# Fitting a helical minibinder to an aromatic, charge-rimmed site

A protein surface that mixes aromatic rings with charged side chains poses two problems at once. A binder must cover the rings with nonpolar groups of matching shape, and it must give the neighbouring polar groups either a partner or continued access to water. The target here, a nitrate ABC transporter ATP-binding protein from Burkholderia, presents such a surface.

Target sequence, possibly a single domain of the protein: MFLTPSARVFAEFGTQERKLMFADHLLKHVPLAARIRRVLNERPGHRAPRVRFEQELEDFLSDDAAEETLDAVIDWGRYGEVFSYNDKTEVFSLEDVES

Starting design, an 84-residue minibinder: SNAERERLLAEALKILDTGEKILEDPNASKKEALKLAAFAKSAENSIAKFIEENPDLSDEDLWELIIHKSFLKYIFEQALKKAN

Here is the predicted structure of the unmutated complex.
Amino acid sequence: MFLTPSARVFAEFGTQERKLMFADHLLKHVPLAARIRRVLNERPGHRAPRVRFEQELEDFLSDDAAEETLDAVIDWGRYGEVFSYNDKTEVFSLEDVES
Amino acid sequence: SNAERERLLAEALKILDTGEKILEDPNASKKEALKLAAFAKSAENSIAKFIEENPDLSDEDLWELIIHKSFLKYIFEQALKKAN
């Protein structure tokens, strides 16, 4: 869903259309977001624990920087409805992404 | 006002779209990257000012603004990296 019909059509849409456009840009701009989505799609239960991705980041970042990076990606991904994340269980999922 | 909030969000999305094109283009100039950084920072600051001036925003409206502001900061940082 892009600006194909006109450059300004998207500006007239509501919150749901903004979320869709944001999600498209998020997945294109942020490799970690795309990776989380891909891993979830590939797993039979469509779930993965936070620690799986945090440990990958810790190969290149301090523990604090990895946590901060992942928290930002979680915030963006939940808004864009790219994935779900449960704060209590610390598990990513796809249960509500297609709603 | 609601009209100003929607204008700020629309501008943010336009900058995200422009940012994708500039940041993915290996031929984009450092000058174009610096302009993108300036636009992203200006939009981020405008959202921050709107939040400060509108303390009665609903939780949902505030969340949407904070998300876009946060991503504009990321675009700013990426644009600066490309300019260097």
């Amino acid at each position: 869903m892009f600006l194909t019909p006109s450059a300004r059509v998207f500006a007239e849409f509501g919150t749901q259309e903004r979320k869709l456009m944001f999600a498209d840009h998020l997945l294109k701009h942020v490799p970690l977001a795309a990776r989380i989505r891909r891993v979830l799609n590939e797993r039979p239960g469509h779930r993965a624990p936070r620690v799986r991705f945090e440990q990958e980041l810790e190969d290149f970042l301090s523990d604090d920087a990895a946590e901060e990076t992942l928290d930002a990606v979680i915030d963006w991904g939940r808004y864009g409805e790219v994935f779900s994340y449960n704060d209590k269980t610390e598990v990513f999922s796809l249960e509500d992404v297609e709603s | 006002s609601n009209a100003e909030r929607e204008r700020l969000l629309a501008e943010a999305l336009k900058i995200l779209d422009t940012g994708e094109k500039i940041l993915e283009d290996p031929n984009a100039s450092k000058k174009e990257a610096l302009k993108l950084a300036a636009f992203a920072k200006s939009a981020e600051n405008s959202i921050a000012k709107f939040i400060e001036e509108n303390p009665d925003l609903s939780d949902e409206d505030l969340w949407e603004l904070i998300i876009h502001k946060s991503f504009l900061k990321y675009i700013f940082e990426q644009a600066l990296k490309k300019a260097n």

Nothing here is measured at the bench: the structures are predicted, and each outcome reflects a computed score for the modelled interface.

The site is mostly helical. Target Phe22, Leu26, Val30, Trp76 and Tyr79 supply nonpolar surface, His25 and His29 offer rings that can also form hydrogen bonds, and Arg18, Lys19, Lys28 and Arg78 bring positive charge. The binder meets them with its first and third helices. Each mutant is made from the best design so far and compared with it.

## E20F

Replacing binder Glu20 with phenylalanine gives a better predicted binder. From helix 1, the glutamate hydrogen-bonds to target His25, rests against His29 and forms a salt bridge with Lys28, but it also lies near the negative charge of target Asp24. Phenylalanine keeps only the His29 contact. Elsewhere, binder Glu24 now meets target His29 and hydrogen-bonds to it, while binder Tyr74 loses its hydrogen bond to the His29 backbone and its contact with target Val30.

Relief of charge repulsion and the new arrangement around His29 may together outweigh the lost polar interactions. E20F is carried forward.

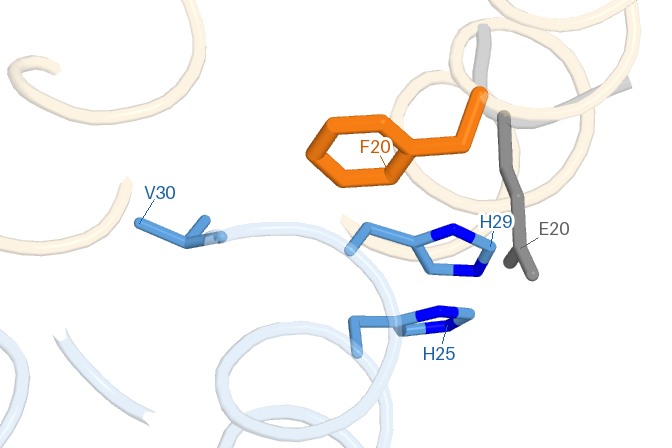
The E20F edit near target His25, His29 and Val30, with the old binder laid onto the new pose, the old side chain in gray, the new one in orange and target residues in blue. The close-ups each come from a single predicted structure, whose polar contacts are dashed; the description keeps to bonds found in a majority of the models.

## F39K and I66K

With F39K and I66K together, predicted binding is stronger. Binder position 39 is in helix 2 and position 66 in helix 3, and neither touches the target consistently, before or after. The contacts therefore do not explain the gain. Lysine generally suits a water-exposed position better than a hydrophobic residue does, which might matter here, but neither edit can be credited alone. Both join the best design so far.

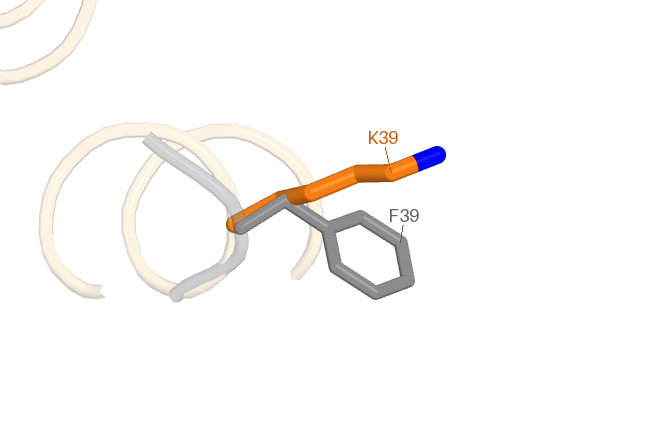
The F39K edit, with no target residue close enough to be drawn.

## F71W

The F71W mutant is inferior by the score. Binder Phe71 projects from helix 3 into a hydrophobic cluster of target Phe22, Leu26, Val30 and Trp76. Tryptophan reaches the same residues, so its extra bulk brings no new partner. A plausible reading is that the larger ring system fits this space less comfortably, although the contacts alone do not show it. Phe71 stays.

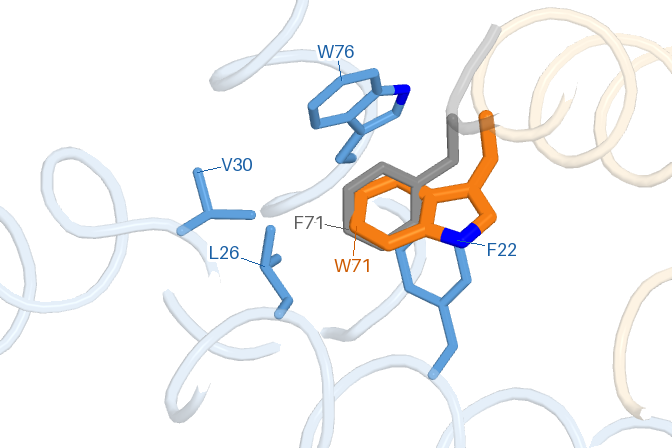
The F71W edit among target Phe22, Leu26, Val30 and Trp76.

## Y74I

Changing binder Tyr74 to isoleucine is expected to hurt. In the best design so far, this helix 3 tyrosine lies against target Trp76 and once again touches Val30. Isoleucine reaches Trp76 alone, and on helix 1, binder Leu16 loses contact with target His25. The shorter, branched side chain probably cannot span the surface that the flat ring covers. The edit is dropped.

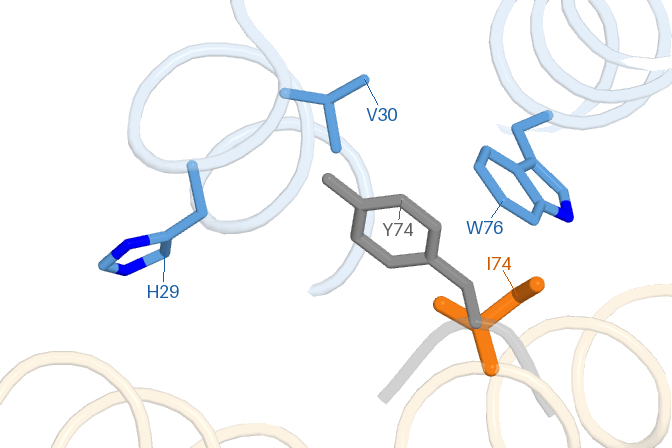
The Y74I edit beside target His29, Val30 and Trp76.

## E64H

E64H makes a far poorer predicted binder. Binder Glu64, on helix 3, forms a salt bridge with target Arg18 and hydrogen-bonds to target Tyr79 while resting against it. Histidine still touches Tyr79 but makes neither polar interaction, and the contact between binder Leu16 and target His25 also disappears.

A carboxylate can pair with arginine and accept a hydrogen bond from tyrosine at the same time, whereas a mostly neutral imidazole offers no complementary charge. So large a loss from a single edit suggests that this pairing anchors the interface. Glu64 is retained.

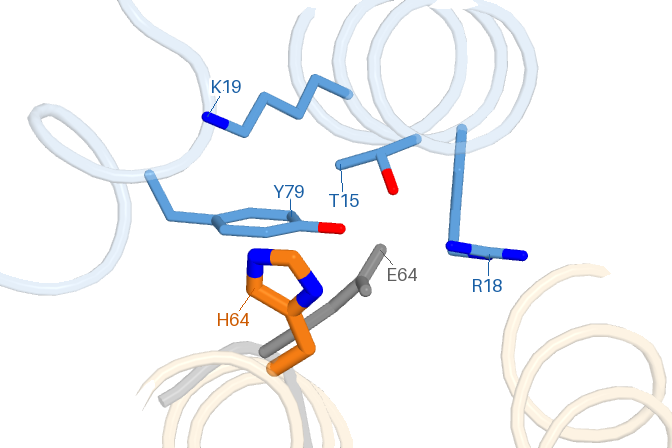
The E64H edit with target Thr15, Arg18, Lys19 and Tyr79.

## F71Y

Predicted binding is weaker when binder Phe71 becomes tyrosine. The ring keeps target Phe22, Val30 and Trp76 as neighbours but no longer touches Leu26. Tyrosine differs only by a hydroxyl, which gains no hydrogen bond to the target here. Like tryptophan, it adds both size and a polar group to a nonpolar cluster, and either could be the cost. The binder keeps its phenylalanine.

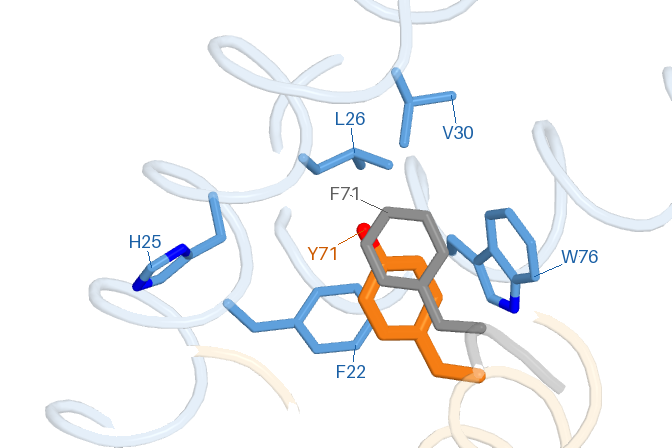
The F71Y edit among target Phe22, His25, Leu26, Val30 and Trp76.

## D17I and F20Y

The mutant combining D17I and F20Y is far inferior by the score. Both edits are in helix 1. Binder Asp17 touches target His25, whereas isoleucine touches target Met21 instead. At binder position 20, tyrosine preserves the contact with target His29 and adds His25. Across the interface, binder His68 parts from target Phe22.

These shifts may mean that the helices sit less well against the target, but the effects of the two edits cannot be separated. Neither is kept.

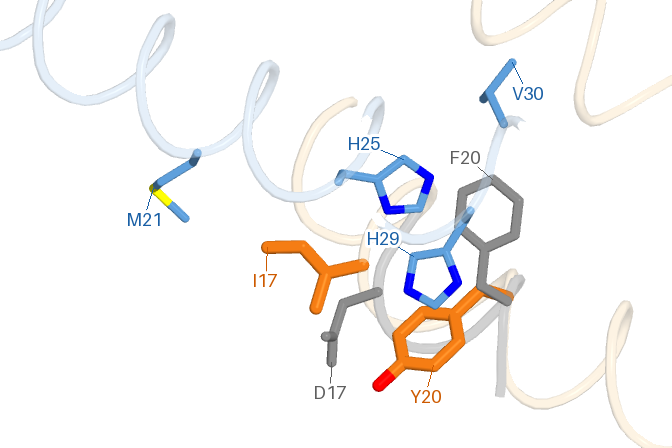
The D17I and F20Y edits near target Met21, His25, His29 and Val30.

## L13W

Tryptophan in place of binder Leu13 yields a poorer predicted binder. In the best design so far, this helix 1 leucine nestles against target Arg18 and Met21. Tryptophan retains Met21 but exchanges Arg18 for His25, and binder His68 loses target Phe22. The bulky indole may disturb packing beyond its own position, where leucine is compact enough to fit. Leu13 remains.

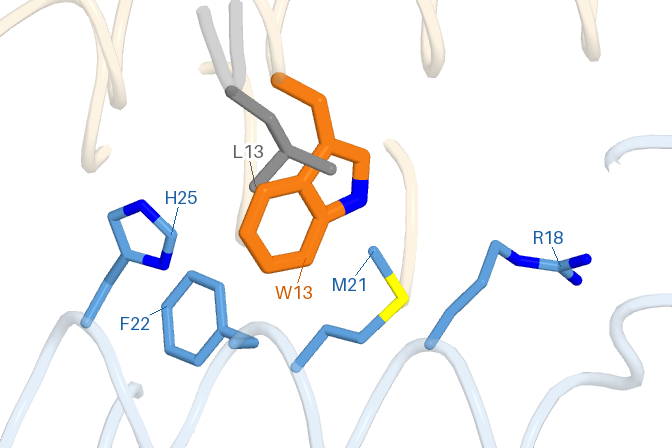
The L13W edit with target Arg18, Met21, Phe22 and His25.

## F20D and E64Y

Pairing F20D with E64Y makes predicted binding far weaker. The mutant cannot be placed reliably on the target, so there are no new contacts to interpret. It gives up the binder ring that covers target His29 and the carboxylate that engages target Arg18 and Tyr79. Losing Glu64 is a likely contributor, given E64H, but the share due to each edit is unknown. Both are discarded.

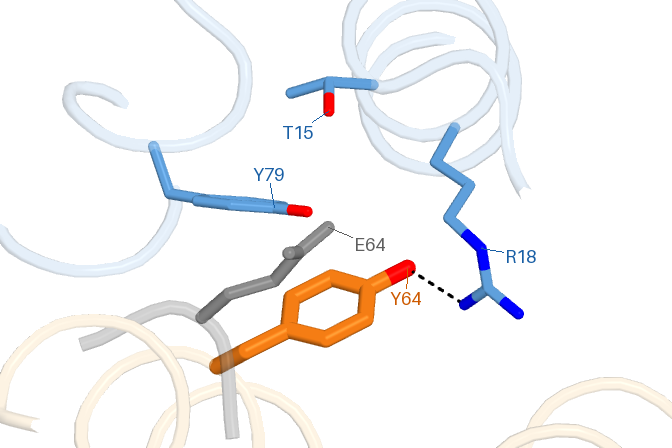
The E64Y edit with target Thr15, Arg18 and Tyr79.

## F71I

F71I leaves predicted binding about the same. Isoleucine at binder position 71 holds on to target Phe22 and Trp76 while giving up Leu26 and Val30.

This helps in reading F71Y: since isoleucine also loses Leu26, that loss alone is unlikely to explain the tyrosine result. Taken together, the variants suggest that the position tolerates a smaller hydrocarbon more readily than a larger side chain bearing a polar group. With no clear gain, Phe71 stays.

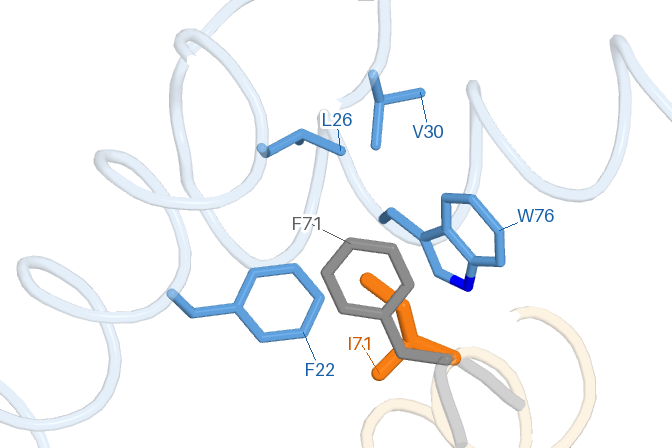
The F71I edit among target Phe22, Leu26, Val30 and Trp76.

## D17N and H68N

Together, D17N and H68N are expected to hurt. Asparagine at binder position 17 touches target His25 just as aspartate does, though without the charge. On helix 3, binder His68 lies against target Phe22 and Tyr79, which the smaller asparagine only grazes. Looser packing there is a reasonable explanation, but a cost from neutralizing Asp17 cannot be excluded. Neither edit goes forward.

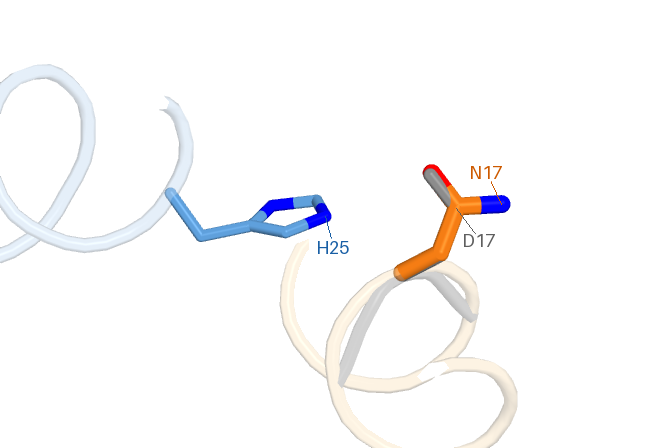
The D17N edit beside target His25, with the old binder laid onto the new pose.

## E60I

The E60I mutant is a poorer predicted binder. Binder Glu60, in helix 3, makes only glancing contact with target Lys19, and isoleucine has no consistent partner. Such sparse contacts explain little. Glutamate may provide longer-range attraction to this positively charged edge of the site, or may simply suit a watery environment better. It is left in place.

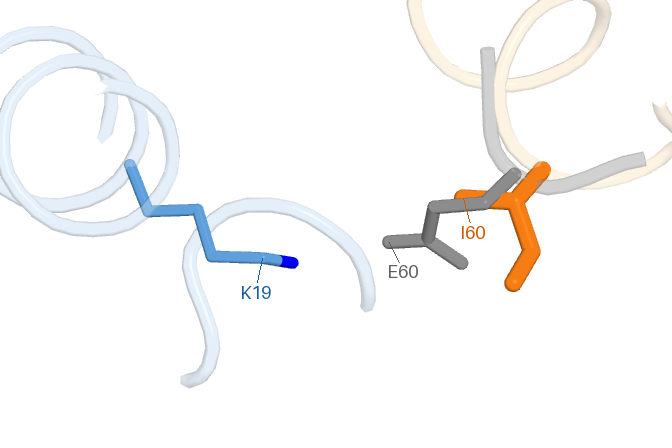
The E60I edit near target Lys19.

## H68F

Swapping binder His68 for phenylalanine makes no real difference by the score. Either ring sits against target Phe22 and Tyr79. Alongside the poor reach of asparagine, this suggests that a flat ring of adequate size matters more here than histidine's polarity. The best design so far keeps His68.

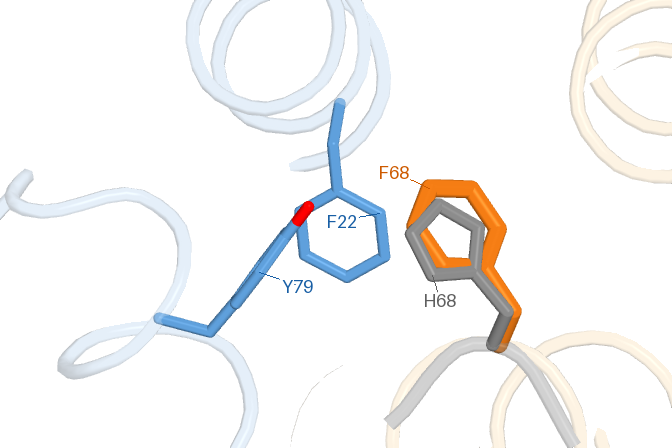
The H68F edit beside target Phe22 and Tyr79.

## L9K and L13Y

Predicted binding is far weaker with L9K and L13Y. Both binder leucines, a turn apart on helix 1, lie against target Arg18. Lys9 instead brings a positive charge close to that arginine, and Tyr13 touches only target Met21. Binder Glu64 loses its salt bridge to Arg18, and binder His68 loses target Phe22. Binder Arg5 is no longer near Arg18 either, but any relief of that repulsion is evidently insufficient.

The leucines may help hold the arginine where Glu64 can reach it, which would show how edits on one helix can undo an interaction on another. Neither edit can be blamed alone, and both are dropped.

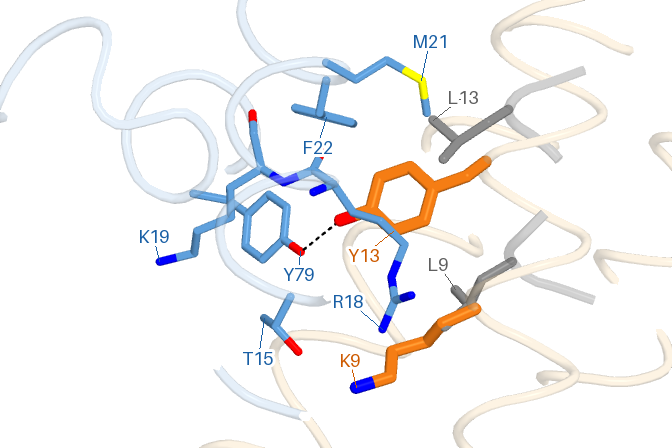
The L13Y and L9K edits with target Thr15, Arg18, Lys19, Met21, Phe22 and Tyr79.

## L16Y

Tyrosine in place of binder Leu16 is superior by the score. This helix 1 position touches target Phe22 and His25 both before and after, while binder Asp17 loses its contact with His25. No new partner accounts for the gain. Both existing partners are aromatic, however, so a ring may fit them more closely than leucine's branched chain does. L16Y becomes part of the best design so far.

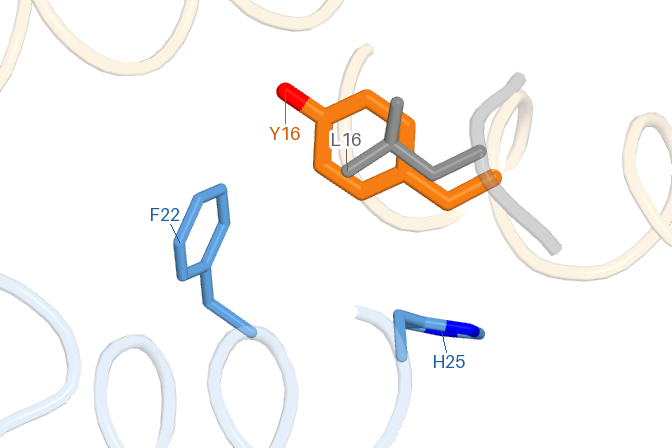
The L16Y edit beside target Phe22 and His25.

## W63F

W63F is expected neither to help nor to hurt. Binder Trp63, on helix 3, leans against target Arg78 and Tyr79, whereas phenylalanine reaches only Tyr79. The Arg78 contact thus appears to add little as long as a ring remains against the tyrosine. Trp63 is kept.

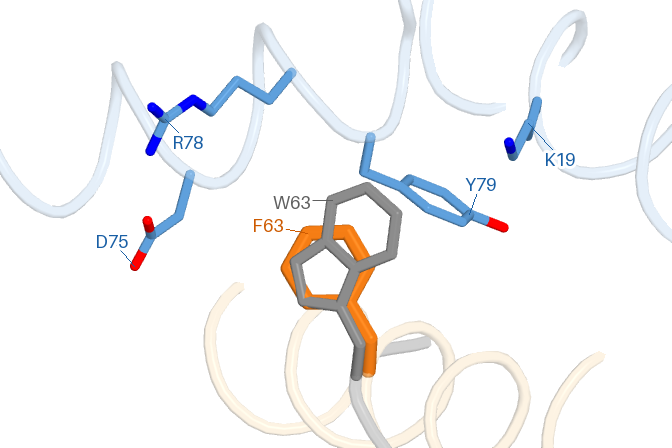
The W63F edit with target Lys19, Asp75, Arg78 and Tyr79.

## F20L and E64I

Combining F20L and E64I produces a far poorer predicted binder. Its position on the target is too uncertain for contacts to be assigned. Leucine removes the binder's ring beside target His29, and isoleucine can reproduce neither the salt bridge to target Arg18 nor the hydrogen bond to Tyr79. The result fits a need for Glu64, though it does not reveal whether Leu20 alone would be tolerated. Neither edit is adopted.

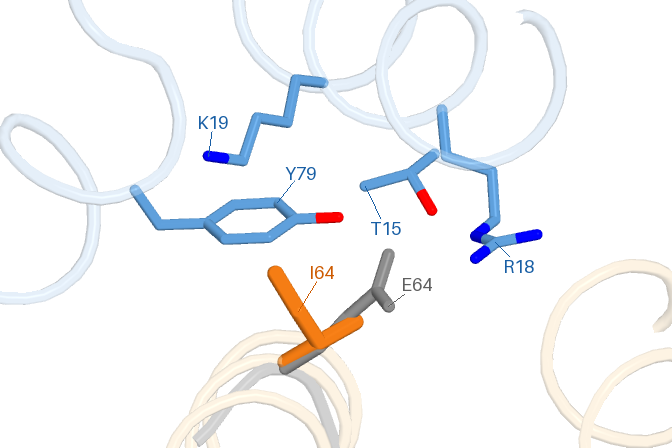
The E64I edit near target Thr15, Arg18, Lys19 and Tyr79, with the mutant laid onto the earlier design's pose.

## E24Q

With E24Q, predicted binding is essentially unchanged. Binder Glu24, on helix 1, both hydrogen-bonds to target His29 and rests against it. Glutamine keeps the hydrogen bond without the packing, while binder Phe20 picks up a contact with target His25. The negative charge seems dispensable when an amide can supply the bond. Glu24 stays.

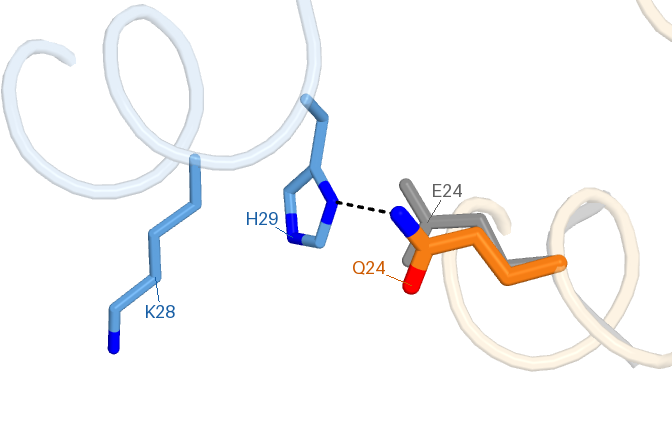
The E24Q edit beside target Lys28 and His29.

## The final design

The best design overall carries L16Y, E20F, F39K and I66K. It is a far better predicted binder than the starting design, and its interface is modelled with confidence.

Final sequence: SNAERERLLAEALKIYDTGFKILEDPNASKKEALKLAAKAKSAENSIAKFIEENPDLSDEDLWELKIHKSFLKYIFEQALKKAN

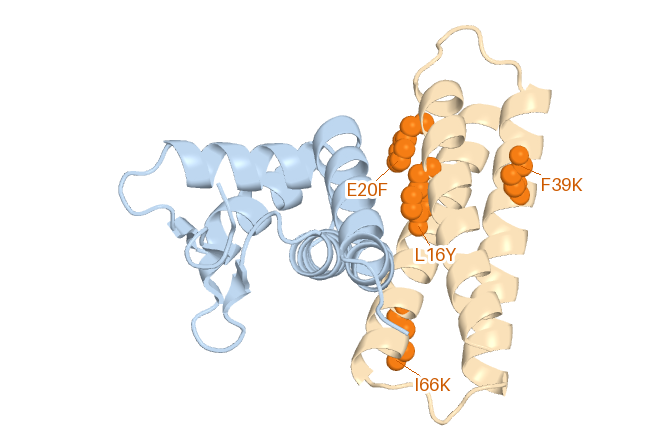
The whole final complex, with the target in pale blue, the binder in pale orange and side chains that differ from the start as orange spheres.

## What this target wants from a binder

The predictions most clearly favor glutamate at binder position 64, paired with target Arg18 and Tyr79. Every mutant lacking it fares far worse, although only E64H tests the position alone. Nearby, they favor keeping binder Leu9 and Leu13 against the arginine, and Glu60 near target Lys19.

Further along helix 1, they favor rings against rings: binder Tyr16 on target Phe22 and His25, and binder Phe20 on target His29. Either glutamate or glutamine at binder position 24 can hydrogen-bond to that last histidine.

On helix 3, the modelled interface accepts phenylalanine or isoleucine at 71, tryptophan or phenylalanine at 63, and histidine or phenylalanine at 68, and it prefers tyrosine to isoleucine at 74. Binder Ile67 sits among target Phe22, Asp75, Trp76 and Tyr79, and binder Ser70 hydrogen-bonds to Trp76, but no edit tests either.

The predictions argue against removing the carboxylate at binder position 64, placing tryptophan at 13, or putting a larger, partly polar ring at 71. Added positive charge beside target Arg18 also looks unfavorable, though that evidence comes from a double mutant.